Antibody Fv variants against GroES

A loop tyrosine, flanked by serines on one side and an alanine on the other, marks this site on GroES, the bacterial co-chaperonin. Nearby lie a loop rich in basic residues and a hydrophobic patch on the strands. All structures and binding outcomes here are computed, not measured.

Target sequence: MSVRPLHNKILVERDEAEGRTESGIYLPESSKDRPKTGTIKAVGDGSLNTETGERIPLTVKAGDRVIFSSYAGTEIKLDGEELLIMSEDDILAIID

Starting Fv: VH: EVQLVESGGGLVQPGGSLKLSCAASGFTFSDYDINWVRQAPGKGLEWVARIFDLLTFYDTYYADSVKDRFTISRDDSKNTAYLQMNNLKTEDTAVYYCARDDDRTDSAFAYWGQGTLVTVSS VL: QTVVTQEPSLTVSPGGTVTLTCGSSTGAGIGGSRANWVQQKPGQAPRGLIGSTFRRSSGTPARFSGSLLGGKAALTLSGVQPEDEAEYYCLLVEPSSAVFGGGTKLTVL

Numbering runs sequentially along each chain, not by an antibody scheme. At the start, target Y71 meets heavy-chain D101 and D103 and light-chain R34, V93 and P95. Heavy-chain D33 and D53 form salt bridges with target K36, while CDR-H2 covers target I67, L92 and A93.

The binder with heavy-chain R104→A is a predicted hit comparable to the starting design. The arginine lies against target R34 and P35. Alanine keeps the R34 contact and adds a backbone hydrogen bond there, suggesting that the long side chain is dispensable. The mutation is not kept.

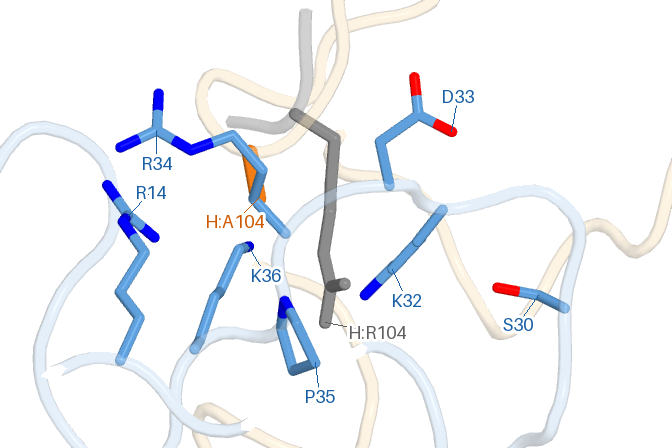
Heavy-chain R104→A, with the old side chain gray, the new one orange, and target residues including R34 and P35 blue. Throughout, dashed lines are the polar contacts of just the one model drawn; some don't hold up in repeat predictions, and the text doesn't count them.

With heavy-chain F57→K in place, the binder is predicted to underperform the running best. Phenylalanine covers target I67, L92 and A93, and the lysine variant cannot be placed reliably. A charged side chain probably suits this nonpolar patch poorly.

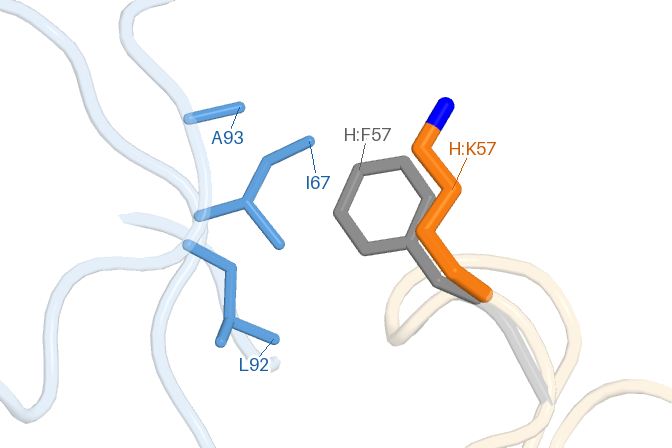
Heavy-chain F57→K, laid onto the earlier pose, with target I67, L92 and A93.

For heavy-chain T56→N / light-chain V93→F, predicted binding is lower. The threonine touches target K36 and L92, and the valine touches target Y71. The new geometry is uncertain. Asparagine may pack less well or phenylalanine may crowd the tyrosine, but the effects are not separated.

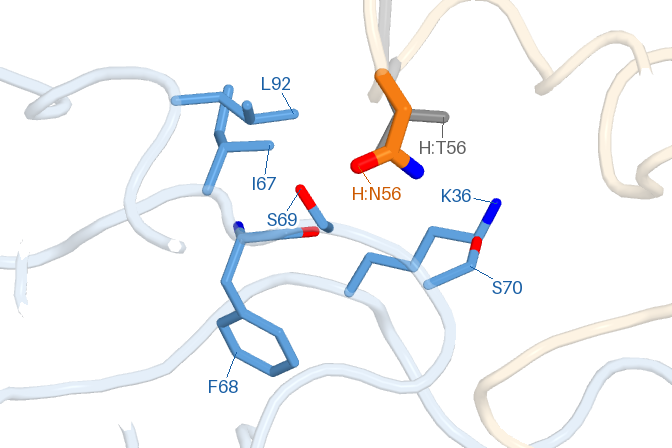
Heavy-chain T56→N, laid onto the earlier pose, with target K36 and L92.

The predicted outcome for heavy-chain L55→I / R104→E, against the running best, is a large gain. Isoleucine keeps leucine's contact with target I67 and also reaches K36. Glutamate gives up arginine's packing and sits near target D33, a like charge. The pose shifts: heavy-chain D106 pairs with target R14, though it also nears E75, and heavy-chain A108 meets target Y71 as heavy-chain D101 and D103 lose their packing there. The gain may come from this rearrangement, and neither mutation can be credited alone. Both are carried forward.

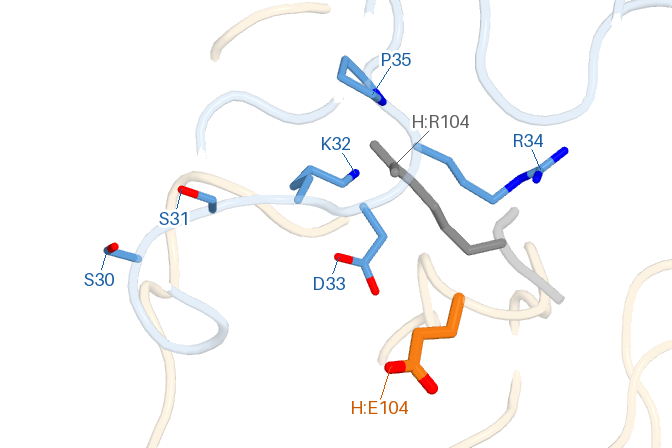
Heavy-chain R104→E beside target K32, D33 and R34.

Entry note: the heavy-chain F52→Y / F57→L variant is predicted to bind far less tightly than the running best. The original rings rest on target S69 and S70 and on the hydrophobic patch, respectively. No dependable pose emerges. The added hydroxyl may not fit, or leucine may cover the patch too sparsely.

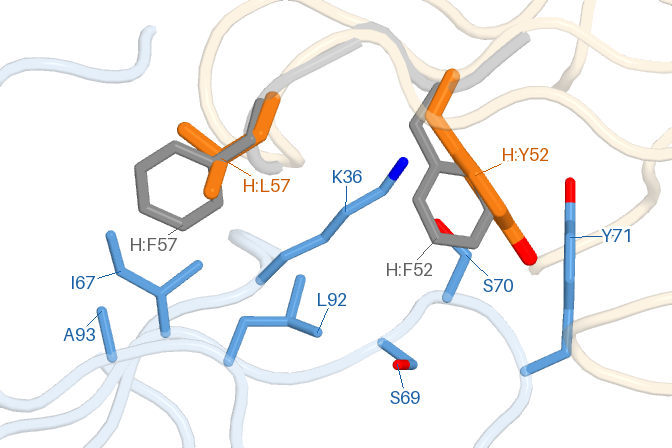
Heavy-chain F52→Y / F57→L with target S69, S70, I67 and L92.

The binder with heavy-chain T56→D / D101→N is a far weaker predicted hit. In the running best, the threonine hydrogen-bonds to target K36 and touches L92, while the aspartate only grazes target K32 and Y71. The variant's placement is unresolved, but a carboxylate beside L92 is one plausible cost.

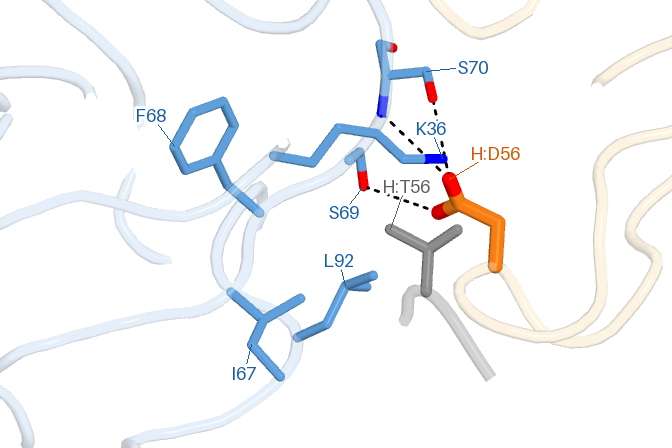
Heavy-chain T56→D near target K36 and L92.

With heavy-chain D103→G / E104→A in place, the binder is expected to underperform the running best by a wide margin. The aspartate lies against target K32 and D33 and hydrogen-bonds to the latter's backbone, whereas the glutamate shows no favorable contact. New contacts cannot be assigned. Glycine may remove an anchor and loosen CDR-H3, although the alanine could also contribute.

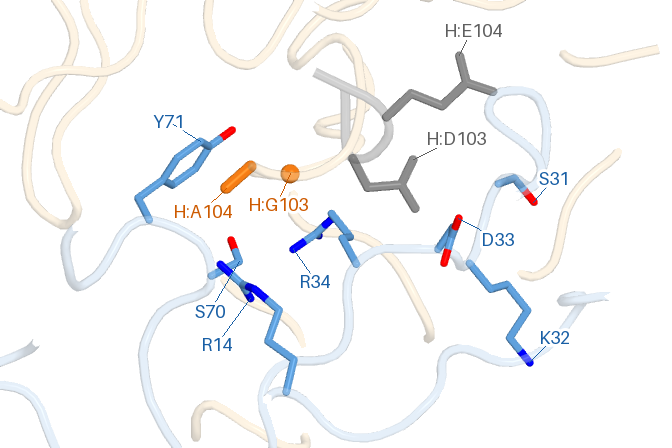
Heavy-chain D103→G / E104→A with target K32, D33 and R34.

For heavy-chain D33→S, computed binding is much lower. Aspartate forms a salt bridge with target K36 and hydrogen bonds with S70 and Y71, linking two loops of the site. The variant has no settled pose. Serine, shorter and neutral, probably cannot maintain that network, and this single mutation ties the loss to one position.

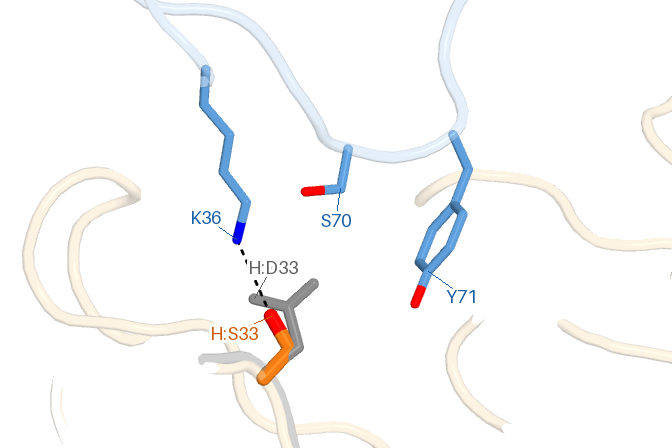
Heavy-chain D33→S with target K36, S70 and Y71.

The modelled outcome for heavy-chain L54→K / light-chain G32→Y is a gain over the running best. Neither leucine nor lysine makes a lasting target contact. Glycine only brushes target T74, while tyrosine packs against it. That added surface is a plausible cause, though a contribution from the lysine is not excluded. Both mutations are kept.

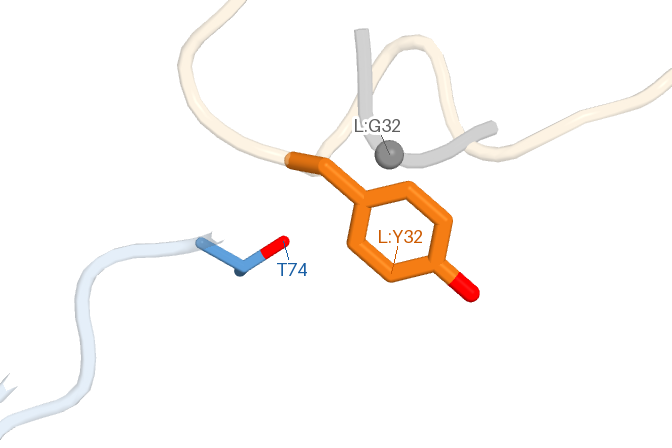
Light-chain G32→Y beside target T74.

Entry note: the heavy-chain T56→E / light-chain Y32→G variant is predicted to bind far less tightly than the running best. It removes the threonine that meets target K36 and L92, along with the ring on target T74, and yields no trustworthy pose. Either change may matter, but an extra acid near K36 again accompanies a loss.

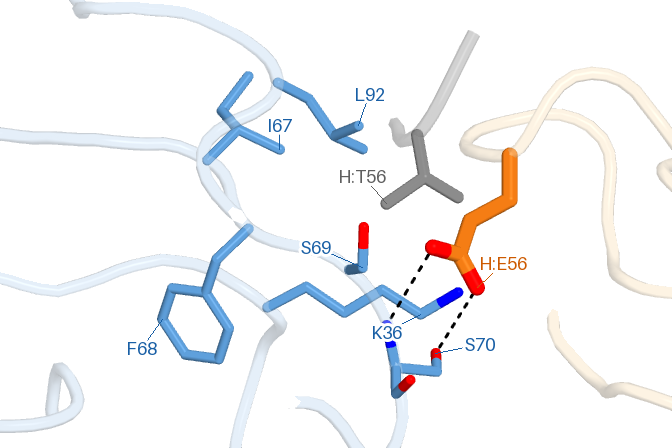
Heavy-chain T56→E near target K36 and L92.

The binder with heavy-chain F57→N / light-chain Y32→D is a much weaker computed hit than the running best. The rings cover the hydrophobic patch and target T74, whereas neither smaller, polar replacement holds a contact. Heavy-chain D53 also loses a salt bridge with target K32. Lost packing probably explains much of the drop.

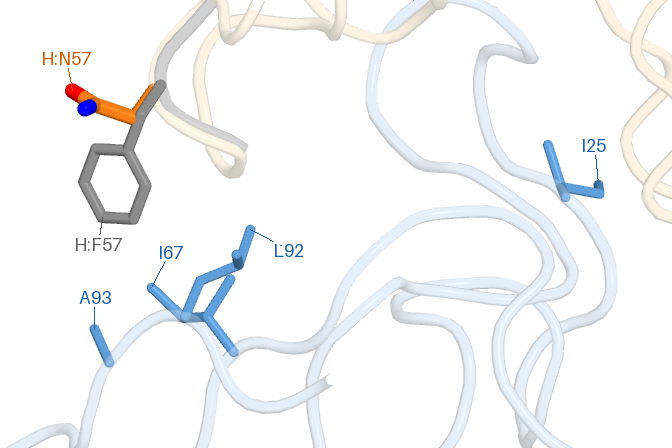
Heavy-chain F57→N with target I67, L92 and A93.

With heavy-chain Y32→D / light-chain R55→K in place, the binder is predicted to underperform the running best. The aspartate loses tyrosine's packing on target K32, and heavy-chain D53 and D101 lose their salt bridges to that residue. The new lysine stays near target R34 and keeps arginine's bridge to E75, but not the one to E82. Losses on either chain could be responsible.

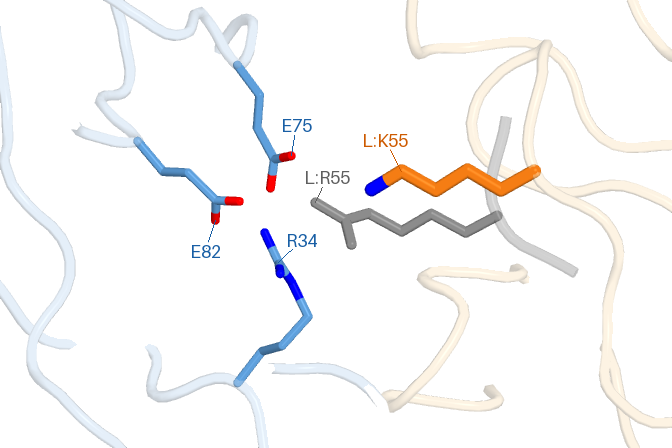
Light-chain R55→K with target R34, E75 and E82.

For heavy-chain D33→E / D53→Q, expected binding is far lower. Both aspartates pair with target K36, and the second also with target K32. The variant cannot be positioned with confidence. Lengthening one acid and neutralizing the other may disrupt closely spaced charge pairs.

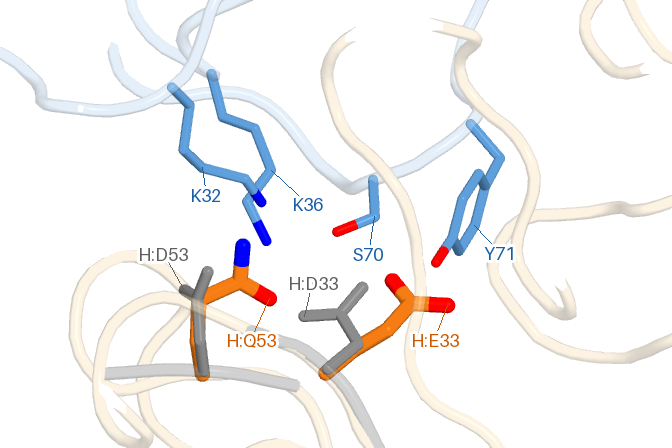
Heavy-chain D33→E / D53→Q, laid onto the earlier pose, with target K32, K36, S70 and Y71.

The predicted outcome for heavy-chain F52→W / F57→V, against the running best, is a large loss. The original rings meet target S69 and S70 and the hydrophobic patch, and their replacements have no reliable placement. Tryptophan may be too bulky for the first spot, or valine too small for the second.

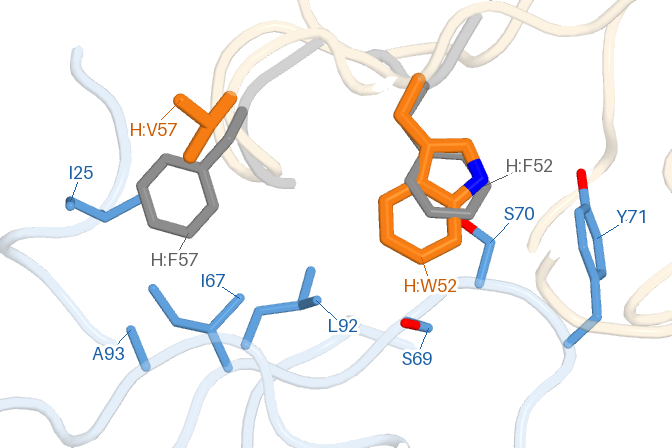
Heavy-chain F52→W / F57→V, laid onto the earlier pose, with target S69, S70, I67 and L92.

Entry note: the heavy-chain S107→T variant is predicted to bind more tightly than the running best. Serine skims target Y71 and threonine has no persistent target contact, so direct contacts do not explain the gain. The branched side chain may instead reshape CDR-H3. Heavy-chain D101 regains packing on target Y71, heavy-chain D103 hydrogen-bonds to the backbone of target R34, and heavy-chain D106 packs against that arginine, while some other contacts with target Y71 and K32 lapse. The mutation is kept.

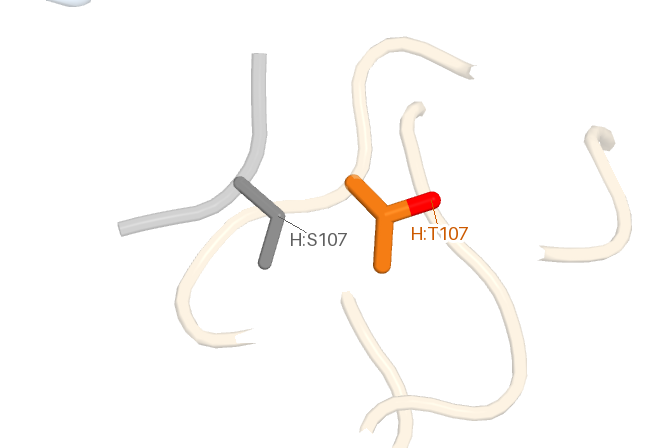
Heavy-chain S107→T, with no target residue close enough to draw.

The binder with heavy-chain D59→P / light-chain R55→S is a weaker predicted hit than the running best. Aspartate and proline both only graze target L92. Serine removes a like charge near target R34 but makes no stable contact. Heavy-chain T56 loses its hydrogen bond to target K36, and heavy-chain F57 leaves target L92 and A93, hinting that proline distorts CDR-H2.

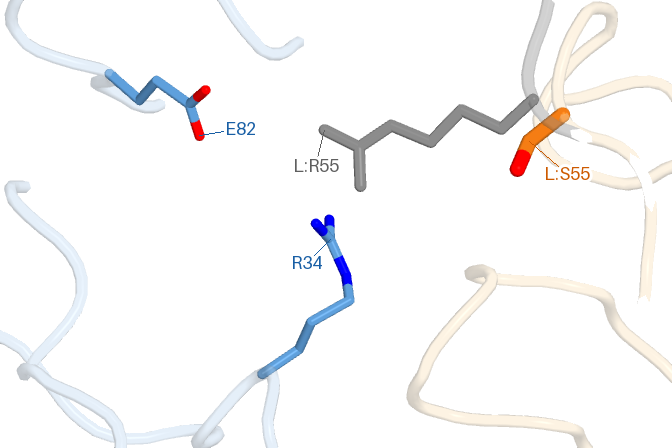
Light-chain R55→S with target R34 and E82.

The best design overall carries heavy-chain L54→K / L55→I / R104→E / S107→T and light-chain G32→Y. Its predicted binding ranks far above the start, and its interface is modelled with moderate confidence.

Final Fv: VH: EVQLVESGGGLVQPGGSLKLSCAASGFTFSDYDINWVRQAPGKGLEWVARIFDKITFYDTYYADSVKDRFTISRDDSKNTAYLQMNNLKTEDTAVYYCARDDDETDTAFAYWGQGTLVTVSS VL: QTVVTQEPSLTVSPGGTVTLTCGSSTGAGIGYSRANWVQQKPGQAPRGLIGSTFRRSSGTPARFSGSLLGGKAALTLSGVQPEDEAEYYCLLVEPSSAVFGGGTKLTVL

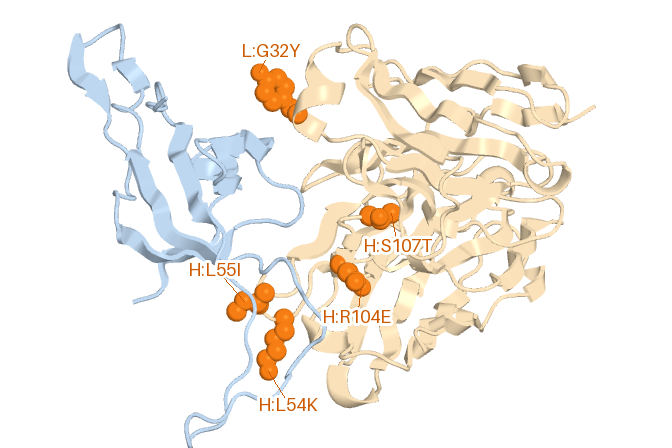
The final complex, with the target pale blue, the binder pale orange, and side chains that differ from the start as orange spheres.

The predictions favor short acids at heavy-chain 33 and 53, facing target K36 and K32, with the clearest evidence at heavy-chain 33. They favor phenylalanine at heavy-chain 57 over target I67, L92 and A93. Paired mutations give less direct support to heavy-chain Y32, F52, I55, T56 and D103, and to light-chain Y32 on target T74. Target Y71 stays surrounded by heavy-chain R50 and D101 and light-chain V93 and P95, and threonine is preferred to serine at heavy-chain 107. The predictions disfavor stripping the charge from heavy-chain 33, as well as variants that replace the ring at heavy-chain 57, enlarge the one at 52, or put an acid or amide at 56.